# Fitting a minibinder to a fungal acyl-CoA N-acyltransferase

The surface this binder covers is a patchwork of strands, loops and short stretches of helix, with aromatic side chains scattered among charged ones. It belongs to an acyl-CoA N-acyltransferase from Pleosporales, and the sequence may represent just one domain. The 63-residue minibinder meets it with its second helix, third helix and C-terminal tail. Every structure and outcome here comes from a model's prediction, not from an experiment.

The target: MPSSSPAPPPQWIVTPVPPSSQDEILPFIAFARKCMFPNHTLTPDTSSLLSTPDSAFFCARSTQGSLIGIIGFIPYDFRFPHLSFQEKYKSFSTVEIIRLFVLPEWRGQGVAGALWDAVEEEAGRRKVECMYLHTHPFLEGAEGFWEKRGFEVVLKEEDGVWGTVHMERRLCGDQ

The starting binder: MSFIEELLIELTEKLSKSKDFAEYYAVAKEFKAILKERKASKEEKQQVQDVLDEYKKLFMSDA

Here is the predicted structure of the unmutated complex.
Amino acid sequence: MPSSSPAPPPQWIVTPVPPSSQDEILPFIAFARKCMFPNHTLTPDTSSLLSTPDSAFFCARSTQGSLIGIIGFIPYDFRFPHLSFQEKYKSFSTVEIIRLFVLPEWRGQGVAGALWDAVEEEAGRRKVECMYLHTHPFLEGAEGFWEKRGFEVVLKEEDGVWGTVHMERRLCGDQ
Amino acid sequence: MSFIEELLIELTEKLSKSKDFAEYYAVAKEFKAILKERKASKEEKQQVQDVLDEYKKLFMSDA
């Protein structure tokens, strides 16, 4: 038997983000980074993020249309020269999961999981063979969230306050 | 001006010119090697690390 009455009617929906939506999406991404890194004054340049070739982005919106969350992926770009484990990504179609964020007042309601489901479905449709991401201990709950989704830690850096945790998930059935 | 004060000024200038993580990382390696060669104190190493941490966030796309 269904165990719960429905939550209040307001829900969210997850949809793909087209590159043409950048005027709305990029400010939301910038806001998300300020929430994640409140003590920094430097602003990254994200002006070409949504137009990255072979990328995919998904947003969550309330029923009134307000942005409440974001996630995306880009092809793995080898930008981290110190990560020797990345050499294997030359042999697999690999994407990096990036920019997962849900507004604080919308957390604990399954929004991040729904955003992930959209990414997982799209990566599967594209026959992506491996997924890479990094996260940090100060992003509370993030490592556990990704472990539940099949990601494994491949490196924990001793990089000061960052404590960067590099994780991957292989999708290829032959291995 | 002290060794560490001159070093931090040069570090900040080079980091402000870094266009991507690879350039950031090369600068970080250079300055950590200088600290090692000069047998820098724990305090001096931390001062360099604090600057490196401030600039690193420009290049991370954390999930």

Each variant mutates the running best, initially the starting binder, and is compared with it.

## The tail

Would the Asp62Ser variant outcompete the starting binder? Yes, the prediction is that it would, and it becomes the running best. Aspartate lies against the target's Phe37, His134 and His136, hydrogen bonding to both histidines. Serine keeps just the His136 bond and a backbone pairing with Arg99. It does better with less contact, perhaps because a charge is costly to bury among these rings.

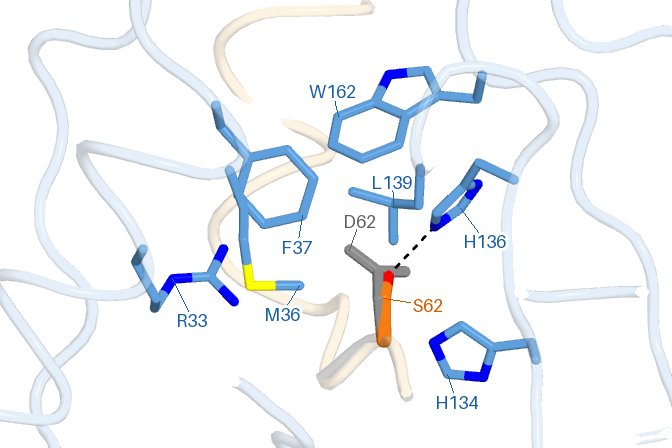
Asp62Ser, with the old side chain in gray, the new one in orange and target residues, including Phe37, His134 and His136, in blue. These views use one predicted model apiece and draw its polar contacts as dashes; the discussion ignores those that don't recur across predictions.

## The second helix

Is Phe21Tyr better, worse or a tie? A predicted tie. Phenylalanine rests on the target loop formed by Arg79, Phe80, Pro81 and His82. Tyrosine lets go of Pro81 but holds the rest, and its hydroxyl finds no partner.

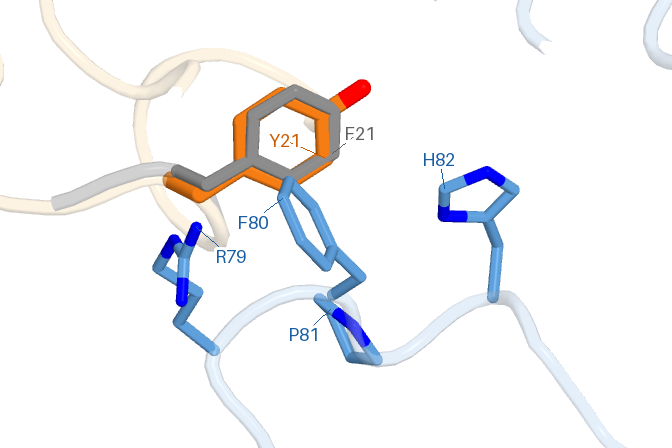
Phe21Tyr beside the target's Arg79, Phe80, Pro81 and His82.

Does Ala22Ser favour or disfavour binding? Neither, in the model. Both small residues touch the target's Pro81, and the serine variant adds a backbone hydrogen bond to Arg79 without any evident benefit.

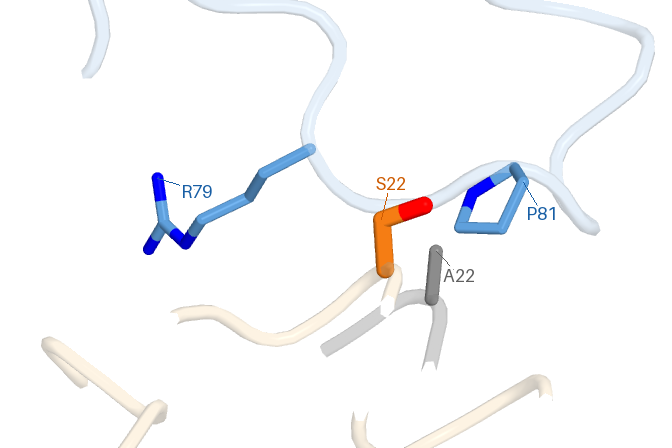
Ala22Ser with the target's Arg79 and Pro81.

Would Tyr25Asn beat the running best? Plausibly not; the two are predicted to be evenly matched. Tyrosine leans on the target's His82, while asparagine has no lasting contact. Other contacts rearrange as well, but this ring appears dispensable.

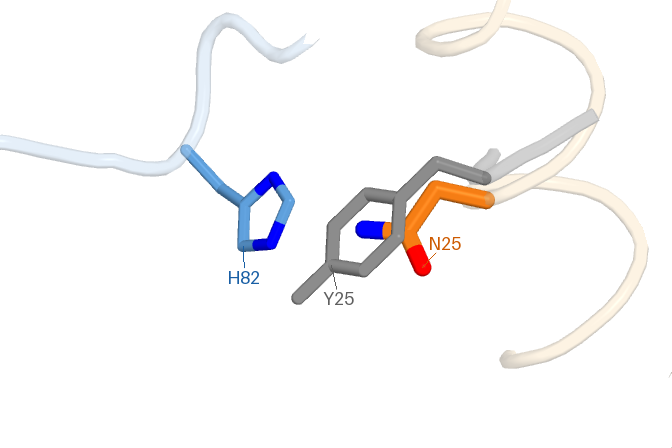
Tyr25Asn near the target's His82.

## Where the third helix meets the tail

Where does Glu54Ser land: ahead, behind or level? Level, by prediction. Glutamate touches the target's His40 and Leu42 and hydrogen bonds to Thr41 and the Leu42 backbone. Serine only grazes His40 and Leu42. Those bonds may be worth little because water can readily replace them.

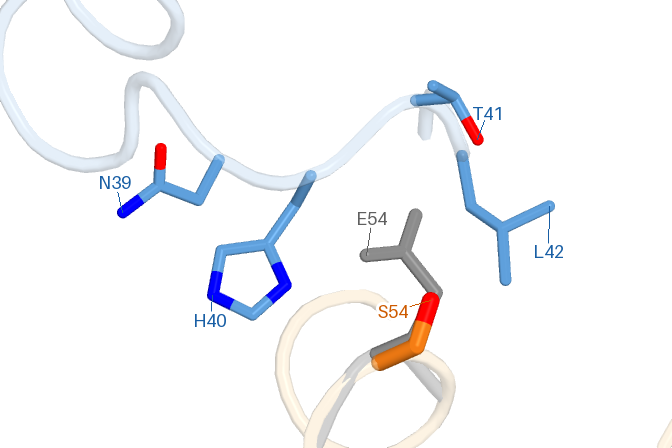
Glu54Ser beside the target's His40, Thr41 and Leu42.

What does Met60Gln do for binding? It is predicted to weaken it. Methionine nestles among the target's Phe80, His134 and Trp162, with its backbone bonded to Arg33. Glutamine trades all this for a hydrogen bond to Thr164. A polar amide is probably a poor match for such an aromatic pocket.

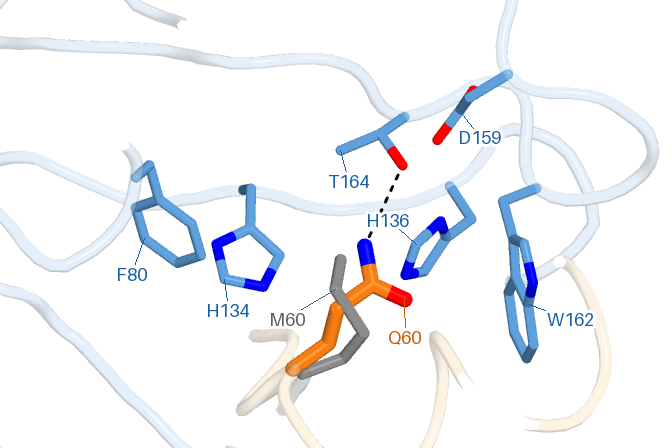
Met60Gln among the target's Phe80, His134, Trp162 and Thr164.

Could Ser61Met outdo the running best? Probably not, as the model puts them on a par. Methionine retains serine's contact with the target's Ile98 and the backbone bond to His134. It reaches Ile74 and Arg79 too, but loses the backbone pairing with Arg99. There seems to be room here, though no net reward for greasy bulk.

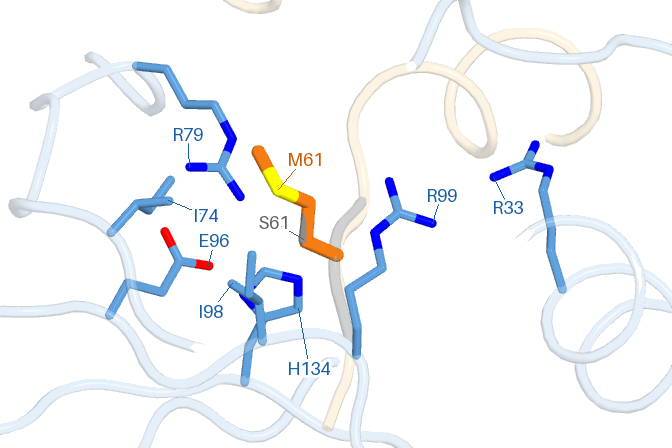
Ser61Met with the target's Ile74, Arg79, Ile98, Arg99 and His134.

Is Lys56Ala a gain, a loss or a draw? A predicted loss. Alanine still touches the target's Trp162 but cannot make lysine's salt bridge with Asp159. The binder's Lys32 picks up that aspartate, apparently without making up for the missing partner at position 56.

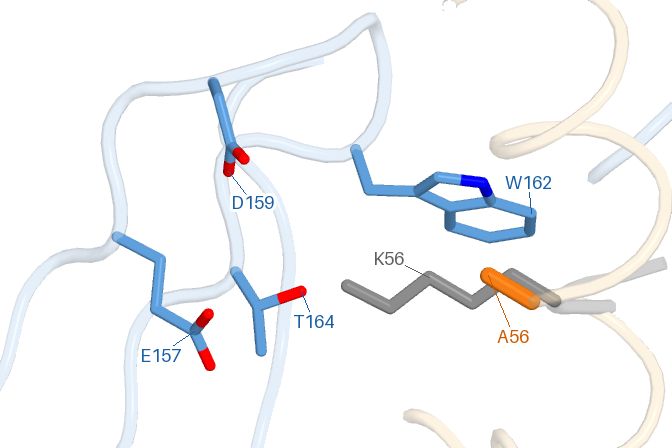
Lys56Ala near the target's Glu157, Asp159 and Trp162.

## Across both helices and into the tail

Does Phe21Leu help or hinder binding? The model says it hinders. Leucine keeps the target's Arg79 and Phe80 but misses Pro81 and His82. Since tyrosine also loses Pro81 and still ties, the likelier cost is losing an aromatic ring that reaches His82.

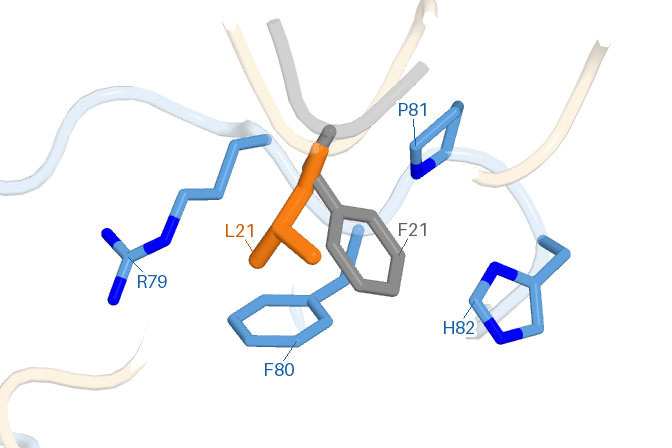
Phe21Leu against the target's Arg79, Phe80, Pro81 and His82.

Would Tyr25Val/Asp53His/Tyr55Ile outcompete the running best? No, it is predicted to lose by a wide margin. Beforehand, Tyr25 touches the target's His82, Tyr55 touches Leu42, and Asp53 sits against Val161 and Trp162, with a backbone bond to the latter. Afterwards the model cannot place the binder reliably, so there are no new contacts to interpret, and no single mutation can be blamed.

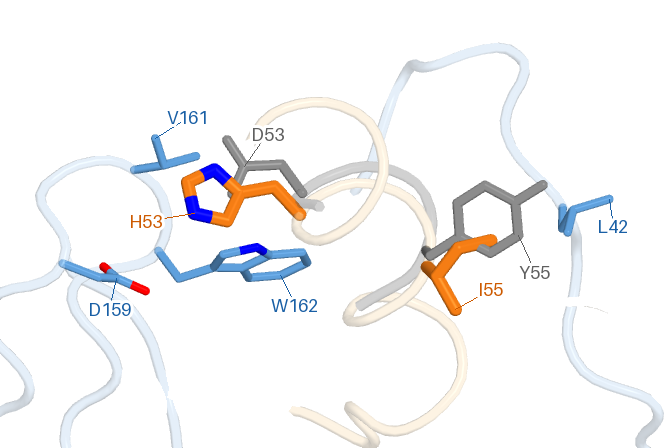
Asp53His and Tyr55Ile with the target's Leu42, Asp159, Val161 and Trp162.

Does Met60Ile come out better, worse or even? Even, according to the prediction. Isoleucine gives up the target's Phe80 but preserves the contacts with His134 and Trp162 and the backbone bond to Arg33. Set beside glutamine, this suggests that being hydrophobic matters more here than having methionine's exact shape.

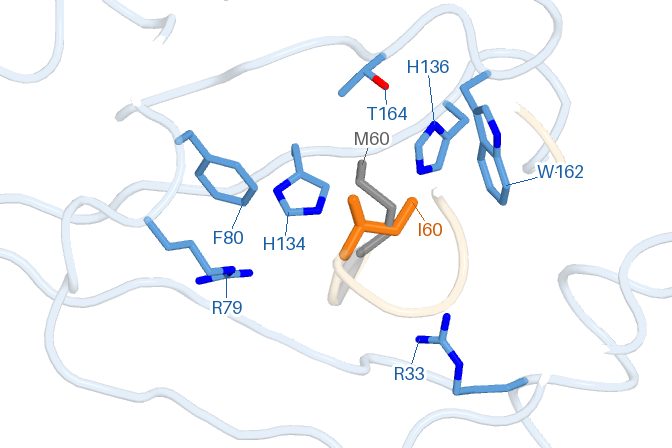
Met60Ile among the target's Arg33, Phe80, His134 and Trp162.

## Along the third helix and its neighbour

Does Phe59Trp work for binding or against it? For it, in the model, and the mutation joins Asp62Ser in the running best. With either ring, the residue's only link to the target is a backbone hydrogen bond to Arg79. The contacts do not explain the gain.

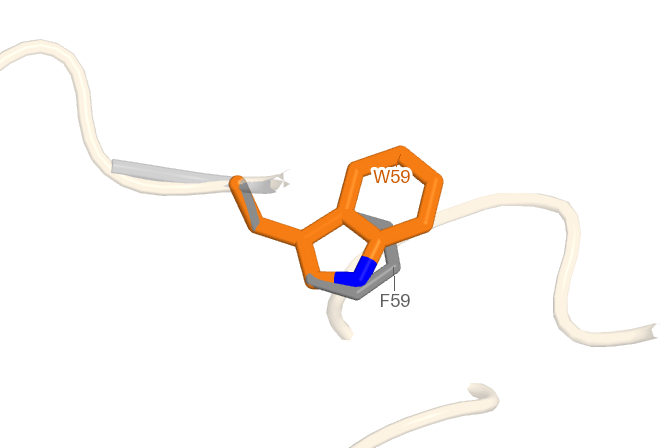
Phe59Trp, with no target residue close enough to be drawn.

Would Lys56Tyr win against the new running best? Plausibly not; the prediction has them neck and neck. Tyrosine replaces the salt bridge to the target's Asp159 with a hydrogen bond and touches Val161 instead of Trp162. The binder shifts, bringing its Ala22 against Arg79 and pulling its Asp53 off Trp162. Unlike alanine, tyrosine still engages Asp159, which may be why it holds level.

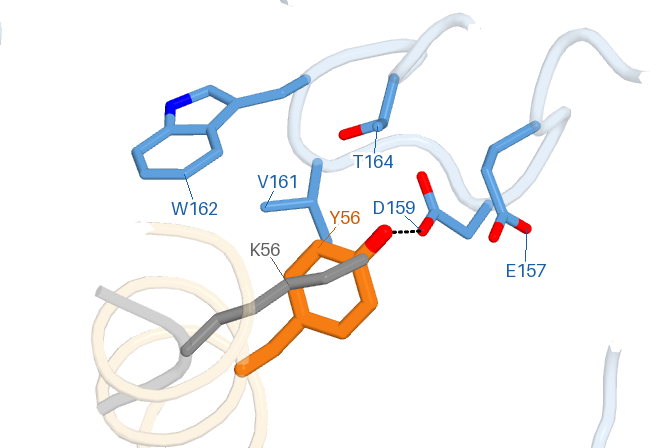
Lys56Tyr beside the target's Asp159, Val161 and Trp162.

Is Tyr25Phe a step up, down or sideways? Sideways, as computed. Either ring touches the target's His82, so the hydroxyl seems unnecessary, in keeping with the earlier tolerance for asparagine.

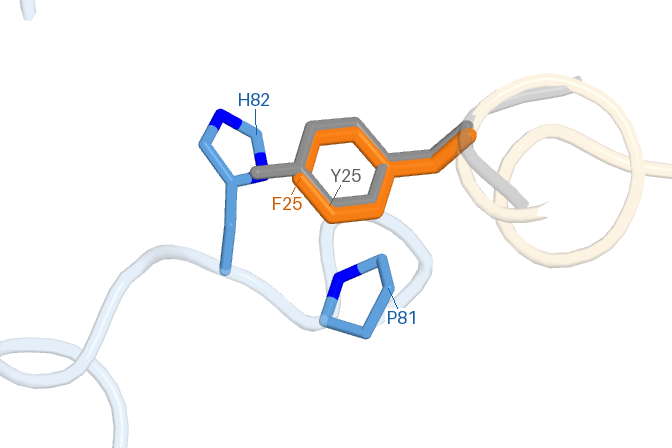
Tyr25Phe near the target's Pro81 and His82.

How does Lys57Ala affect binding? It is predicted to improve it, and it is carried forward. Lysine lies along the target's Phe37, His40 and Trp162, hydrogen bonding to the backbone of His40 and Leu42. Alanine loses Phe37 and those bonds, but touches His40, Leu42 and Trp162 and keeps the backbone bond to Arg33.

Nearby, the binder's Asp53 gains a bond to the target's Val161 backbone and its Lys56 gains a salt bridge with Glu157, while its Glu54 lets go of His40 and Thr41. A small, helix-friendly residue may let this segment settle more comfortably.

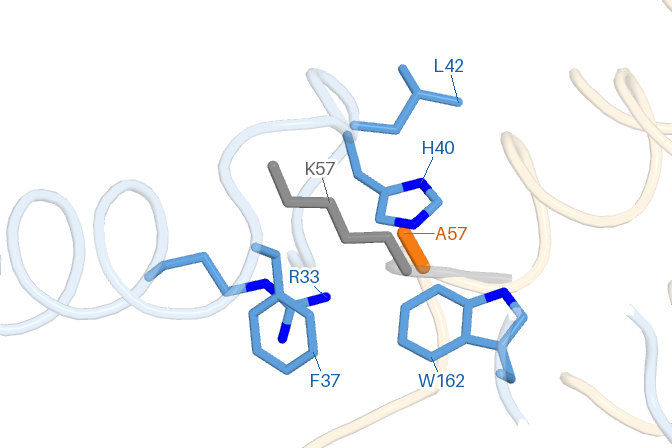
Lys57Ala among the target's Arg33, Phe37, His40, Leu42 and Trp162.

Could Tyr55Phe overtake the running best? Probably not; they are predicted to be equals. Both rings rest against the target's Leu42, a hydrophobic contact that has no obvious use for a hydroxyl.

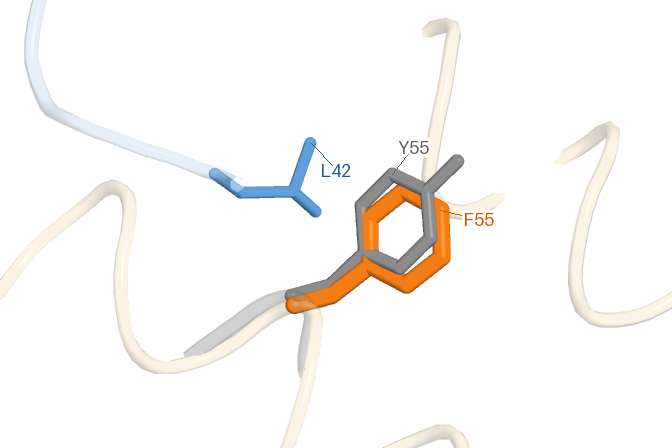
Tyr55Phe beside the target's Leu42.

## Around the target's Arg79

With Phe59Trp and Lys57Ala now in place, is Phe21Leu better, worse or a tie? Worse again, the model predicts. Leucine once more holds the target's Arg79 and Phe80 while losing Pro81 and His82. The binder's Tyr25 picks up Phe80 and Glu157, but backbone bonds from its Trp59 to Arg79 and its Ser61 to His134 disappear. The repeat supports a preference for an aromatic ring at position 21.

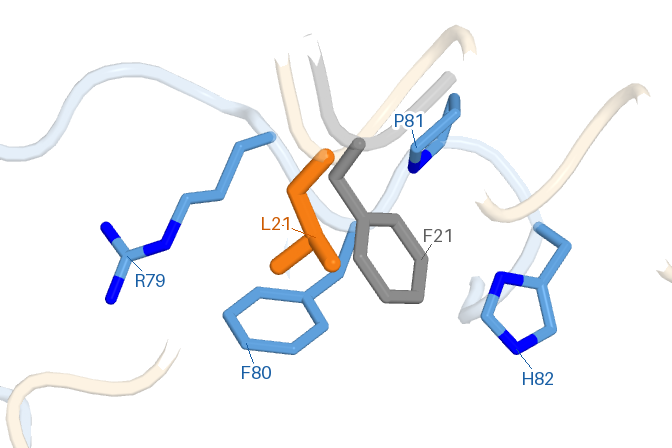
Phe21Leu with the target's loop of Arg79, Phe80, Pro81 and His82.

Does Phe3Trp/Lys56Arg/Ser61Asp favour or disfavour binding? It is predicted to favour it, and all three mutations are kept. Position 3, in the first helix, has no stable target contact with either ring. Arginine at 56 maintains lysine's salt bridges with the target's Glu157 and Asp159 and its contact with Trp162, and also lies against Asp159.

Aspartate at 61 keeps serine's contact with the target's Ile98 and backbone bond to His134, and adds salt bridges with Arg79 and Arg99. That charge pairing is an appealing explanation, but none of these mutations is tested alone, so the credit belongs to the set.

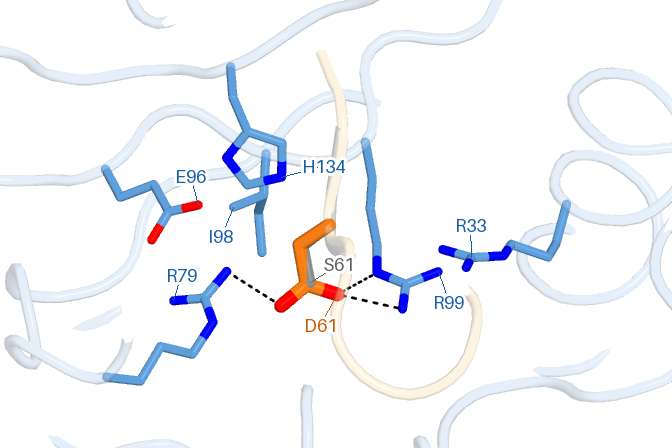
Ser61Asp with the target's Arg79, Ile98, Arg99 and His134.

## What this target wants from a binder

The best design overall carries Phe3Trp/Lys56Arg/Lys57Ala/Phe59Trp/Ser61Asp/Asp62Ser. It is predicted to bind far better than the starting binder, and its interface is modelled with confidence.

Its sequence: MSWIEELLIELTEKLSKSKDFAEYYAVAKEFKAILKERKASKEEKQQVQDVLDEYRALWMDSA

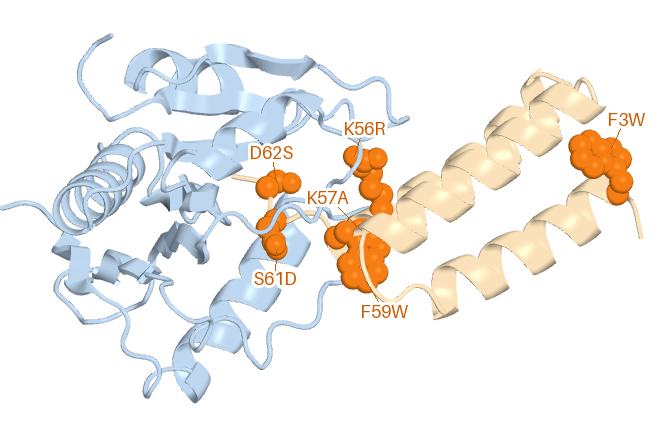
The whole final complex, with the target in pale blue, the binder in pale orange and the side chains that differ from the start as orange spheres.

The end of the third helix and the tail carry most of the interface. There, the predictions favour a long side chain at binder position 56 that can bond with the target's Asp159, alanine over lysine at 57, and a hydrophobic residue at 60 against His134 and Trp162. They prefer serine to aspartate at 62 and, for unclear reasons, tryptophan to phenylalanine at 59. Aspartate at 61 complements the target's Arg79 and Arg99, although its support comes only from a combined variant.

On the second helix, the predictions favour an aromatic ring at 21 that reaches the target's His82. Binder positions 22, 25, 54 and 55 tolerate the single mutations tried. The binder's Leu58, against the target's Leu42 and Thr43, and its Ala63, tucked among Ile97, Ile98, Leu133 and Trp146, are never varied, so their preferences are unknown.

The changes to avoid, by these predictions, are leucine at 21, alanine at 56, glutamine at 60 and the combination Tyr25Val/Asp53His/Tyr55Ile.